# Nanobody contacts on Desulfuromonas ThiS

The starting design was a 124-residue nanobody with no reliably modelled position on its target, ThiS from Desulfuromonas, a small sulfur-carrier protein of thiamine biosynthesis. All structures and binding outcomes here were computed, not measured.

Target sequence: MDITVNNQSRTVTQGQTLADLINDMKLDAARIAVEYNRDILTREQLAEVSLKEGDTIEIVNFVGGG

Starting nanobody: QVKLEESGGGLVQAGGSLRLSCAASERISDDYRTAWFRQAPGAEREFVAVISSGRGRTYYADSVKGRFTISRDNAKVTVYLQMNNLKREDTAVYFCAVFHRSVFNIDDDDDVYWGQGTQVTVSS

Residues are numbered sequentially along each chain, without an antibody numbering scheme. Mutations are always in the nanobody, and each design was built on and compared with the current lead, initially the starting design.

## The CDR1 and CDR3 loops

Asp30→Glu/Arg101→Lys/Ser102→Glu altered one CDR1 and two CDR3 residues, none with assignable contacts. Predicted binding was essentially unchanged. The nanobody still lacked a settled position, and the mutations were dropped.

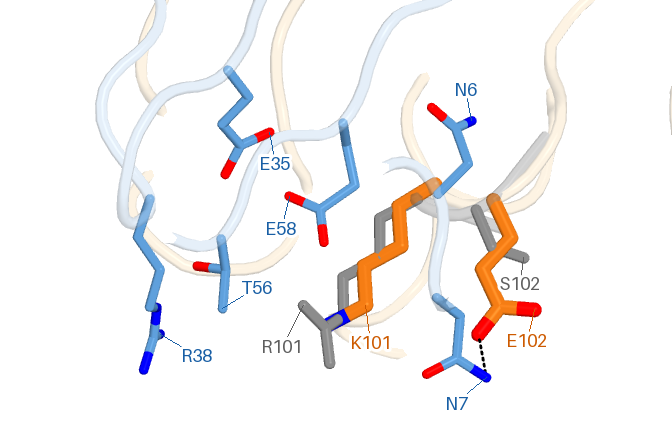
Arg101→Lys/Ser102→Glu near target Asn6, Glu35, Arg38 and Glu58, with old side chains gray, new ones orange and target residues blue. Only one of the repeated predictions is pictured each time, with dashes for its possible hydrogen bonds; the description keeps to bonds found in a majority of the models.

Arg33→Lys/Phe99→Leu/Phe104→Asn shortened a basic side chain in CDR1 and removed two aromatic rings from CDR3, again with no known partners. This design was predicted to bind more weakly and was set aside. Its placement was also uncertain, so contacts could not explain the decline.

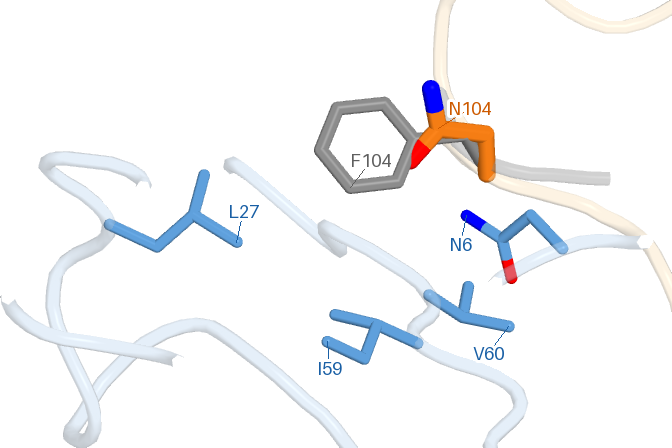
Phe104→Asn near target Asn6, Leu27, Ile59 and Val60.

Phe104→Leu alone exchanged that unplaced ring for a branched hydrophobic group. It made little difference to predicted binding and was not kept. A pose did emerge, however, with Leu104 against target Ile59 and its backbone hydrogen-bonded to that of target Asn61.

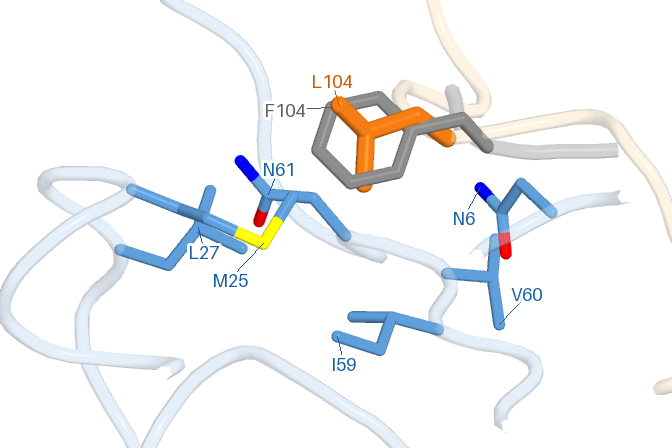
Phe104→Leu near target Ile59, Val60 and Asn61.

## The target's Asp39 loop and Glu58 strand

Arg57→Ser shortened a CDR2 residue that had no defined partner in the starting design. The mutation was predicted to improve binding, and this design became the current lead. Ser57 nestled against target Asp39 and Ile40 and hydrogen-bonded to the Ile40 backbone. A small polar side chain probably let CDR2 approach this loop closely.

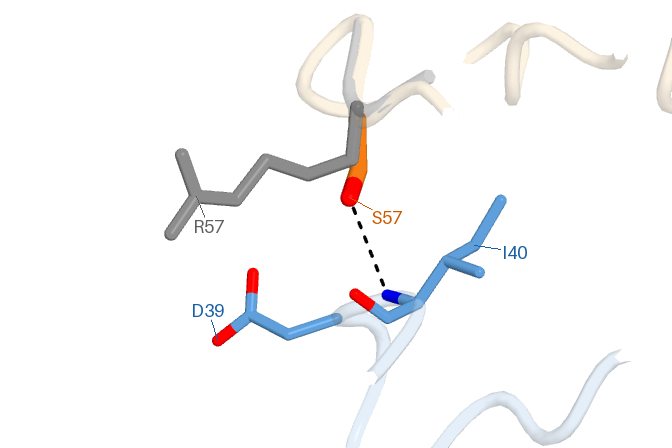
Arg57→Ser beside target Asp39 and Ile40.

Arg101→Asp/Phe104→Val changed two CDR3 residues. Arg101 had formed a salt bridge with target Glu58 while lying against the like-charged Arg38. Phe104 had touched target Asn6, Leu27 and Ile59 and paired its backbone with Asn61. Much weaker binding was predicted, and the design was rejected. It had no dependable pose; an acid facing Glu58 was a plausible cause, though the valine may have contributed.

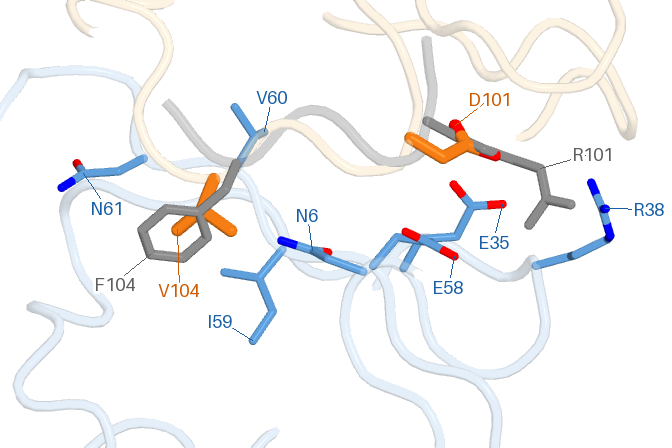
Arg101→Asp/Phe104→Val near target Glu35, Arg38, Glu58 and Ile59.

Arg55→Ser/Thr58→Pro/Arg101→Leu replaced the arginines paired with target Asp39 and Glu58, respectively, and a threonine that grazed target Ile40. Together they were predicted to impair binding and were not retained. Ser55 hydrogen-bonded to target Asp39 and the Arg38 backbone, and Pro58 still grazed Ile40. Leu101 only brushed target Glu35, Arg38 and Glu58, while binder Ser102 lost its backbone hydrogen bond to target Asn6. The new hydrogen bonds apparently could not replace the charge pairing.

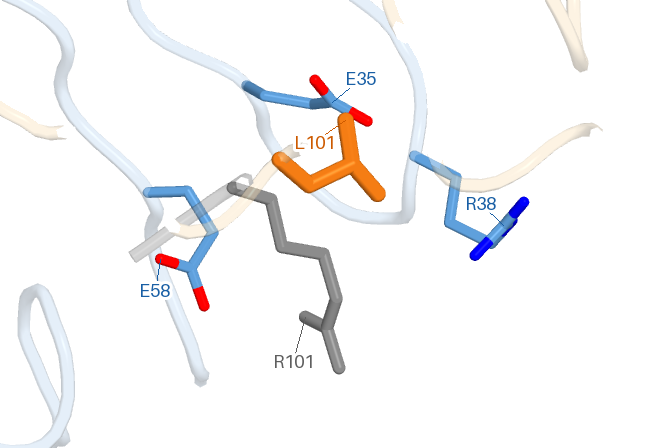
Arg101→Leu near target Glu35, Arg38 and Glu58.

Arg33→Ser/Thr58→Ser removed a salt bridge with target Glu35 and trimmed the residue beside target Ile40. Predicted binding held about level, so the current lead stayed. The serines made only glancing contact with those partners. Binder Val50 and Tyr59 gained packing on target Ile40 and Thr42, perhaps offsetting the lost bridge and a lost hydrogen bond from binder Asn105 to target Asn61.

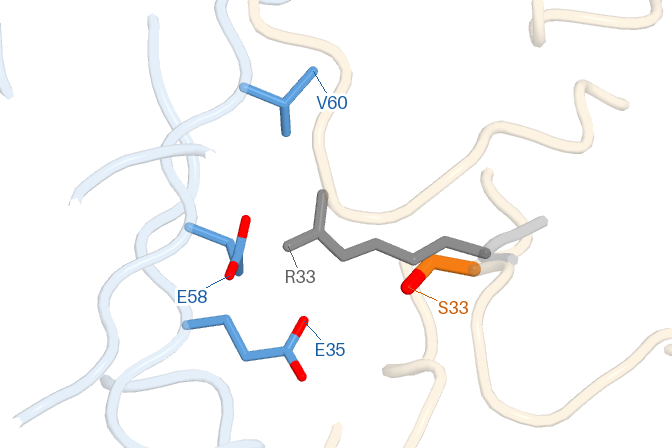
Arg33→Ser near target Glu35, Glu58 and Val60.

Phe104→Leu was then tried on the Ser57 lead, where the ring touched target Asn6, Leu27 and Ile59. The design was predicted to bind about as tightly and was not adopted. Leucine kept the Ile59 contact and the backbone bond to target Asn61, suggesting that the ring was dispensable. Salt bridges from binder Asp31 and Asp62 to target Arg38 and Arg43 disappeared without evident cost.

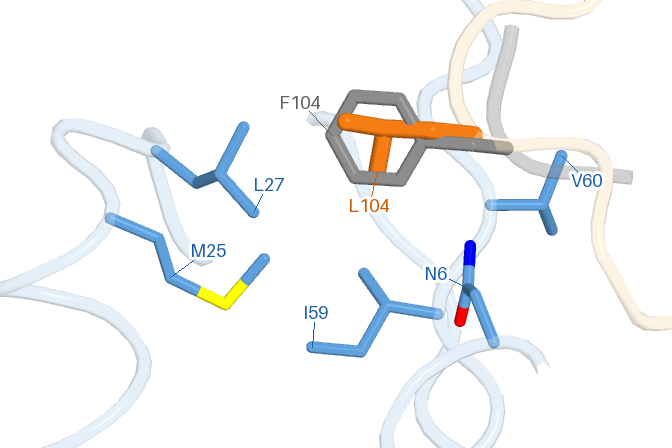
Phe104→Leu near target Asn6, Leu27 and Ile59.

## Around target Glu35, Ile40 and Asn6

Arg33→His/Phe104→Arg replaced the salt-bridge partner of target Glu35 and the ring lying on target Asn6, Leu27 and Ile59. Tighter binding was predicted, making this the current lead. His33 hydrogen-bonded to Glu35 and packed against target Ile40. Arg104 kept the backbone pairing with target Asn61, hydrogen-bonded to the Asn6 backbone and formed a salt bridge with Glu58.

Binder Val50, Tyr59 and Lys65 also picked up target Ile40, Thr42 and Glu44, respectively, while hydrogen bonds from binder Asp30, Ser102 and Asn105 were lost. Arginine probably suited the polar, acidic surroundings of position 104, but its effect could not be separated from that of His33.

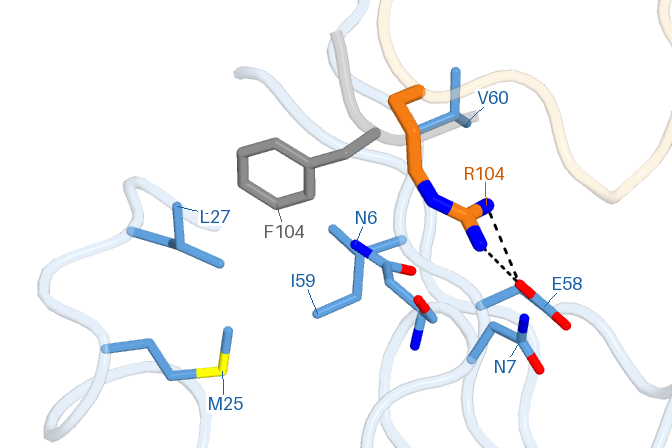
Phe104→Arg near target Asn6, Glu58 and Ile59.

Ser52→Arg/Arg101→Ser/Arg104→Ser enlarged a CDR2 residue resting on target Ile40 and shortened both CDR3 arginines. Each had bridged to target Glu58, with Arg101 now reaching Glu35 too. These mutations were predicted to impair binding severely and were discarded. No reliable pose remained. Lost charge pairing, crowding at Ile40 or both could have been responsible.

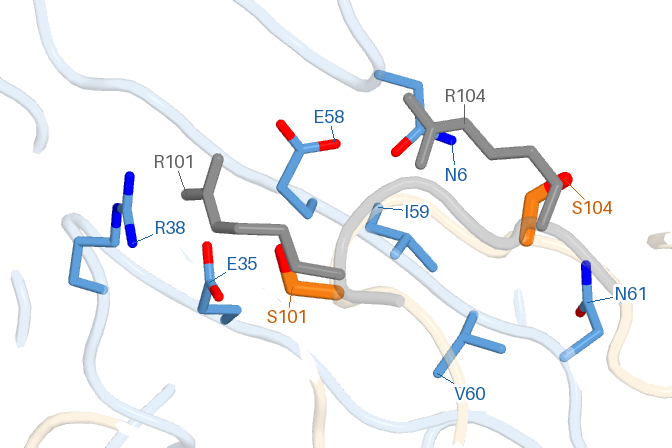
Arg101→Ser/Arg104→Ser laid onto the earlier design's pose, near target Asn6, Glu35, Arg38 and Glu58.

Ser52→Ala/Ser57→Tyr changed two serines that lay against target Ile40, with Ser57 also bonded to its backbone. This design was predicted to bind far more weakly, leaving the current lead in place. It could not be positioned with confidence. Tyrosine may have been too bulky for the close approach, although losing the Ser52 hydroxyl could also have mattered.

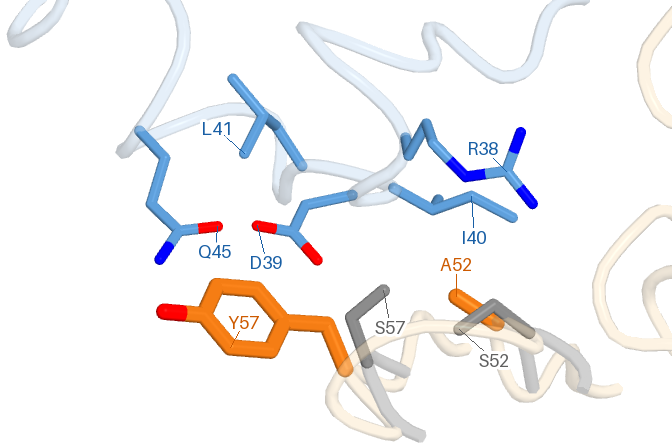
Ser52→Ala/Ser57→Tyr near target Asp39, Ile40 and Leu41.

Ser57→Arg/Val103→Ala restored the original residue beside target Ile40 and shortened a valine that skimmed target Ile59 and Val60. Predicted binding weakened, and neither mutation was kept. Arg57 formed a salt bridge with target Asp39 but lacked the Ile40 backbone bond, and binder Ser52 lost its Ile40 contact. Ala103 remained peripheral, and binder Asn105 regained its bond to target Asn61. The close fit at Ile40 seemed worth more than the added charge pair.

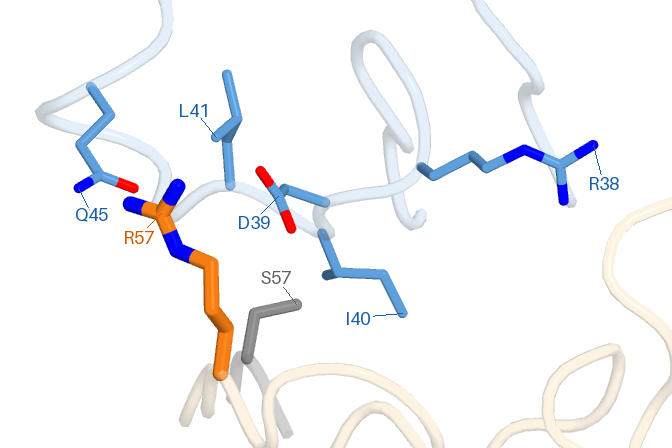
Ser57→Arg near target Asp39 and Ile40.

Arg101→Lys/Arg104→Leu exchanged the arginines serving target Glu35, Glu58 and Asn6, keeping a positive charge only at 101. A large drop in binding was predicted, and the design was abandoned. Its placement was unresolved. Leucine had been tolerated in place of Phe104 while Arg101 was present, so lysine may have been a poor substitute, or this lead may have come to depend on Arg104.

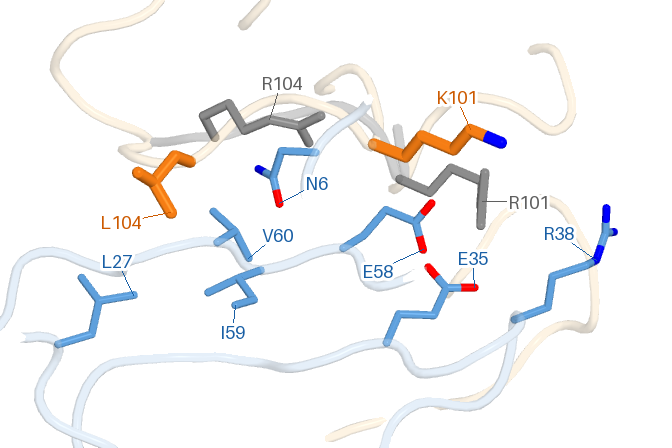
Arg101→Lys/Arg104→Leu near target Asn6, Glu35 and Glu58.

## The target surface from Asn37 to Glu44

Ser53→Trp/Tyr59→Asp changed a CDR2 serine with no persistent target contact and a tyrosine resting on target Thr42. The pair was predicted to improve binding and was carried forward. Trp53 found no steady partner, Asp59 still touched Thr42, and binder Asp62 came near the like-charged target Glu44. These contacts did not explain the gain, though an acid at 59 may have suited nearby target Arg43.

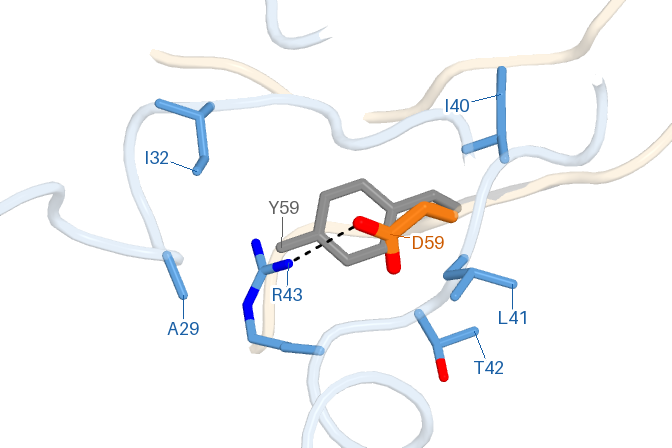
Tyr59→Asp near target Leu41, Thr42 and Arg43.

Thr58→Trp/Asp109→Glu/Asp111→Leu altered a CDR2 residue that lightly touched target Ile40 and Thr42, plus two CDR3 acids without lasting contacts. The design was predicted to bind more tightly and became the current lead. Trp58 packed against Thr42, while Glu109 and Leu111 had no stable partners. Binder Glu44 gained a salt bridge with target Arg31, and binder Asn105 met target Val63. The larger ring plausibly added buried surface, but no design tested it alone.

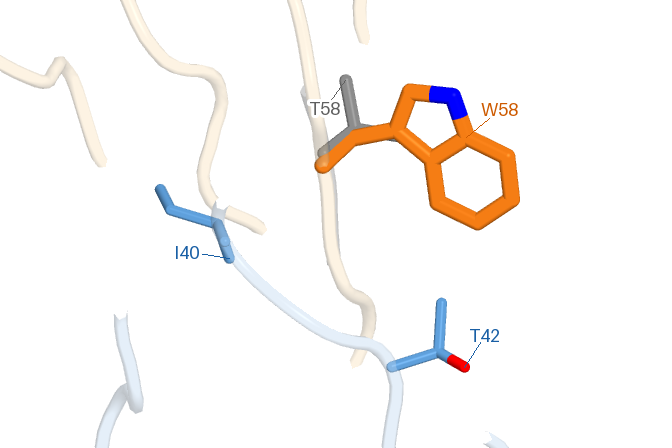
Thr58→Trp beside target Ile40 and Thr42.

Asp31→Glu lengthened the CDR1 acid paired with target Arg38. Predicted binding barely moved, and Asp31 was retained. Glutamate preserved the salt bridge, though binder Arg101 lost its packing against target Glu58. Either acid could apparently reach the flexible Arg38.

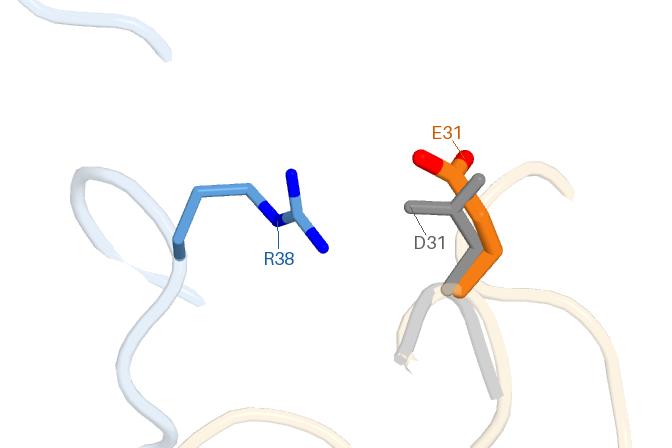
Asp31→Glu beside target Arg38.

Val50→Pro/Arg55→Lys/Ser57→Asp changed three CDR2 residues. Val50 had packed on target Ile40, Arg55 had engaged target Asp39 and the Asn37 backbone, and Ser57 had touched Asp39 and bonded to the Ile40 backbone. The combination was predicted to impair binding greatly and was dropped. No trustworthy pose was found. Asp57 may have repelled Asp39, proline may have distorted the strand, and lysine offered fewer hydrogen-bond donors than arginine.

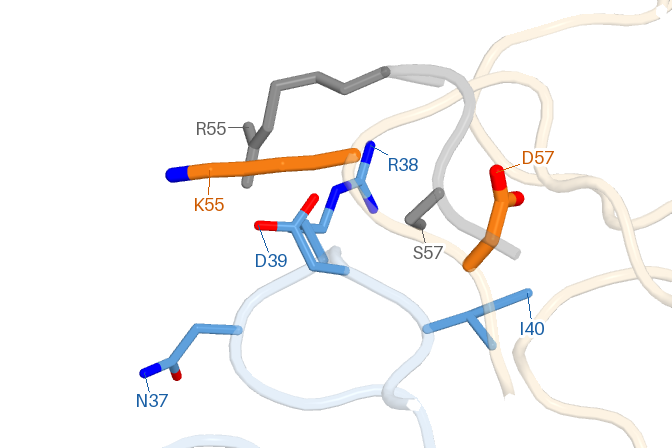
Arg55→Lys/Ser57→Asp laid onto the earlier design's pose, near target Asn37, Arg38, Asp39 and Ile40.

## The assembled interface

The best design carried Arg33→His/Ser53→Trp/Arg57→Ser/Thr58→Trp/Tyr59→Asp/Phe104→Arg/Asp109→Glu/Asp111→Leu. It was predicted to bind far more tightly than the starting design, with a confidently modelled interface.

Final nanobody: QVKLEESGGGLVQAGGSLRLSCAASERISDDYHTAWFRQAPGAEREFVAVISWGRGSWDYADSVKGRFTISRDNAKVTVYLQMNNLKREDTAVYFCAVFHRSVRNIDDEDLVYWGQGTQVTVSS

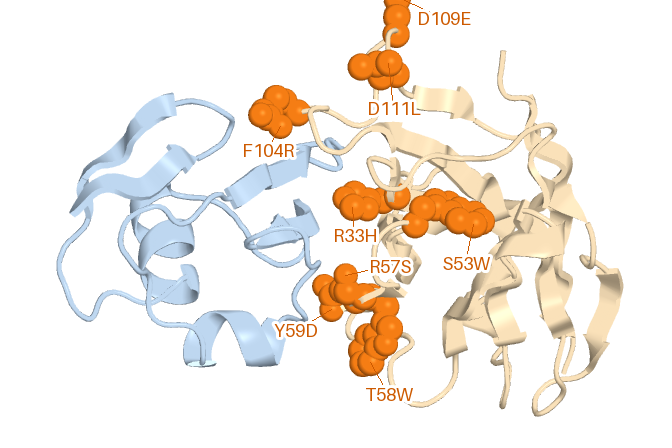
The whole final complex, with the target pale blue, the binder pale orange and side chains that differ from the start as orange spheres.

## What ThiS wants from a binder

The predictions favored a close fit around target Ile40, supplied by binder His33, Val50, Ser52 and Ser57. Position 57 had the clearest evidence, since serine improved predicted binding by itself. A small hydrogen-bonding residue suited it, whereas designs introducing arginine, tyrosine or aspartate there fared worse.

They also favored arginines facing the target's acids: binder Arg55 at Asp39, Arg101 at Glu35 and Glu58, and Arg104 at Glu58. Once a lead had a pose, every design replacing one of these was predicted to bind more weakly, even with lysine, although other mutations always accompanied the swap. Binder acids complemented the target's arginines, with either aspartate or glutamate at 31 facing Arg38 and, in the final model, Asp59 facing Arg43 and Glu44 facing Arg31.

The remaining modelled contacts were mostly packing and backbone bonds. Binder Arg104 and Ile106 paired with the target's Asn61 backbone, binder Phe99 covered target Val60, and binder Phe37, Phe47 and Ile106 gathered around target Phe62. Binder Trp58 lay on target Thr42, while no direct role emerged for Trp53, Glu109 or Leu111. Overall, the predictions favored preserving this framework and avoiding bulk or negative charge at 57 and the loss of the arginines that face the target's acids.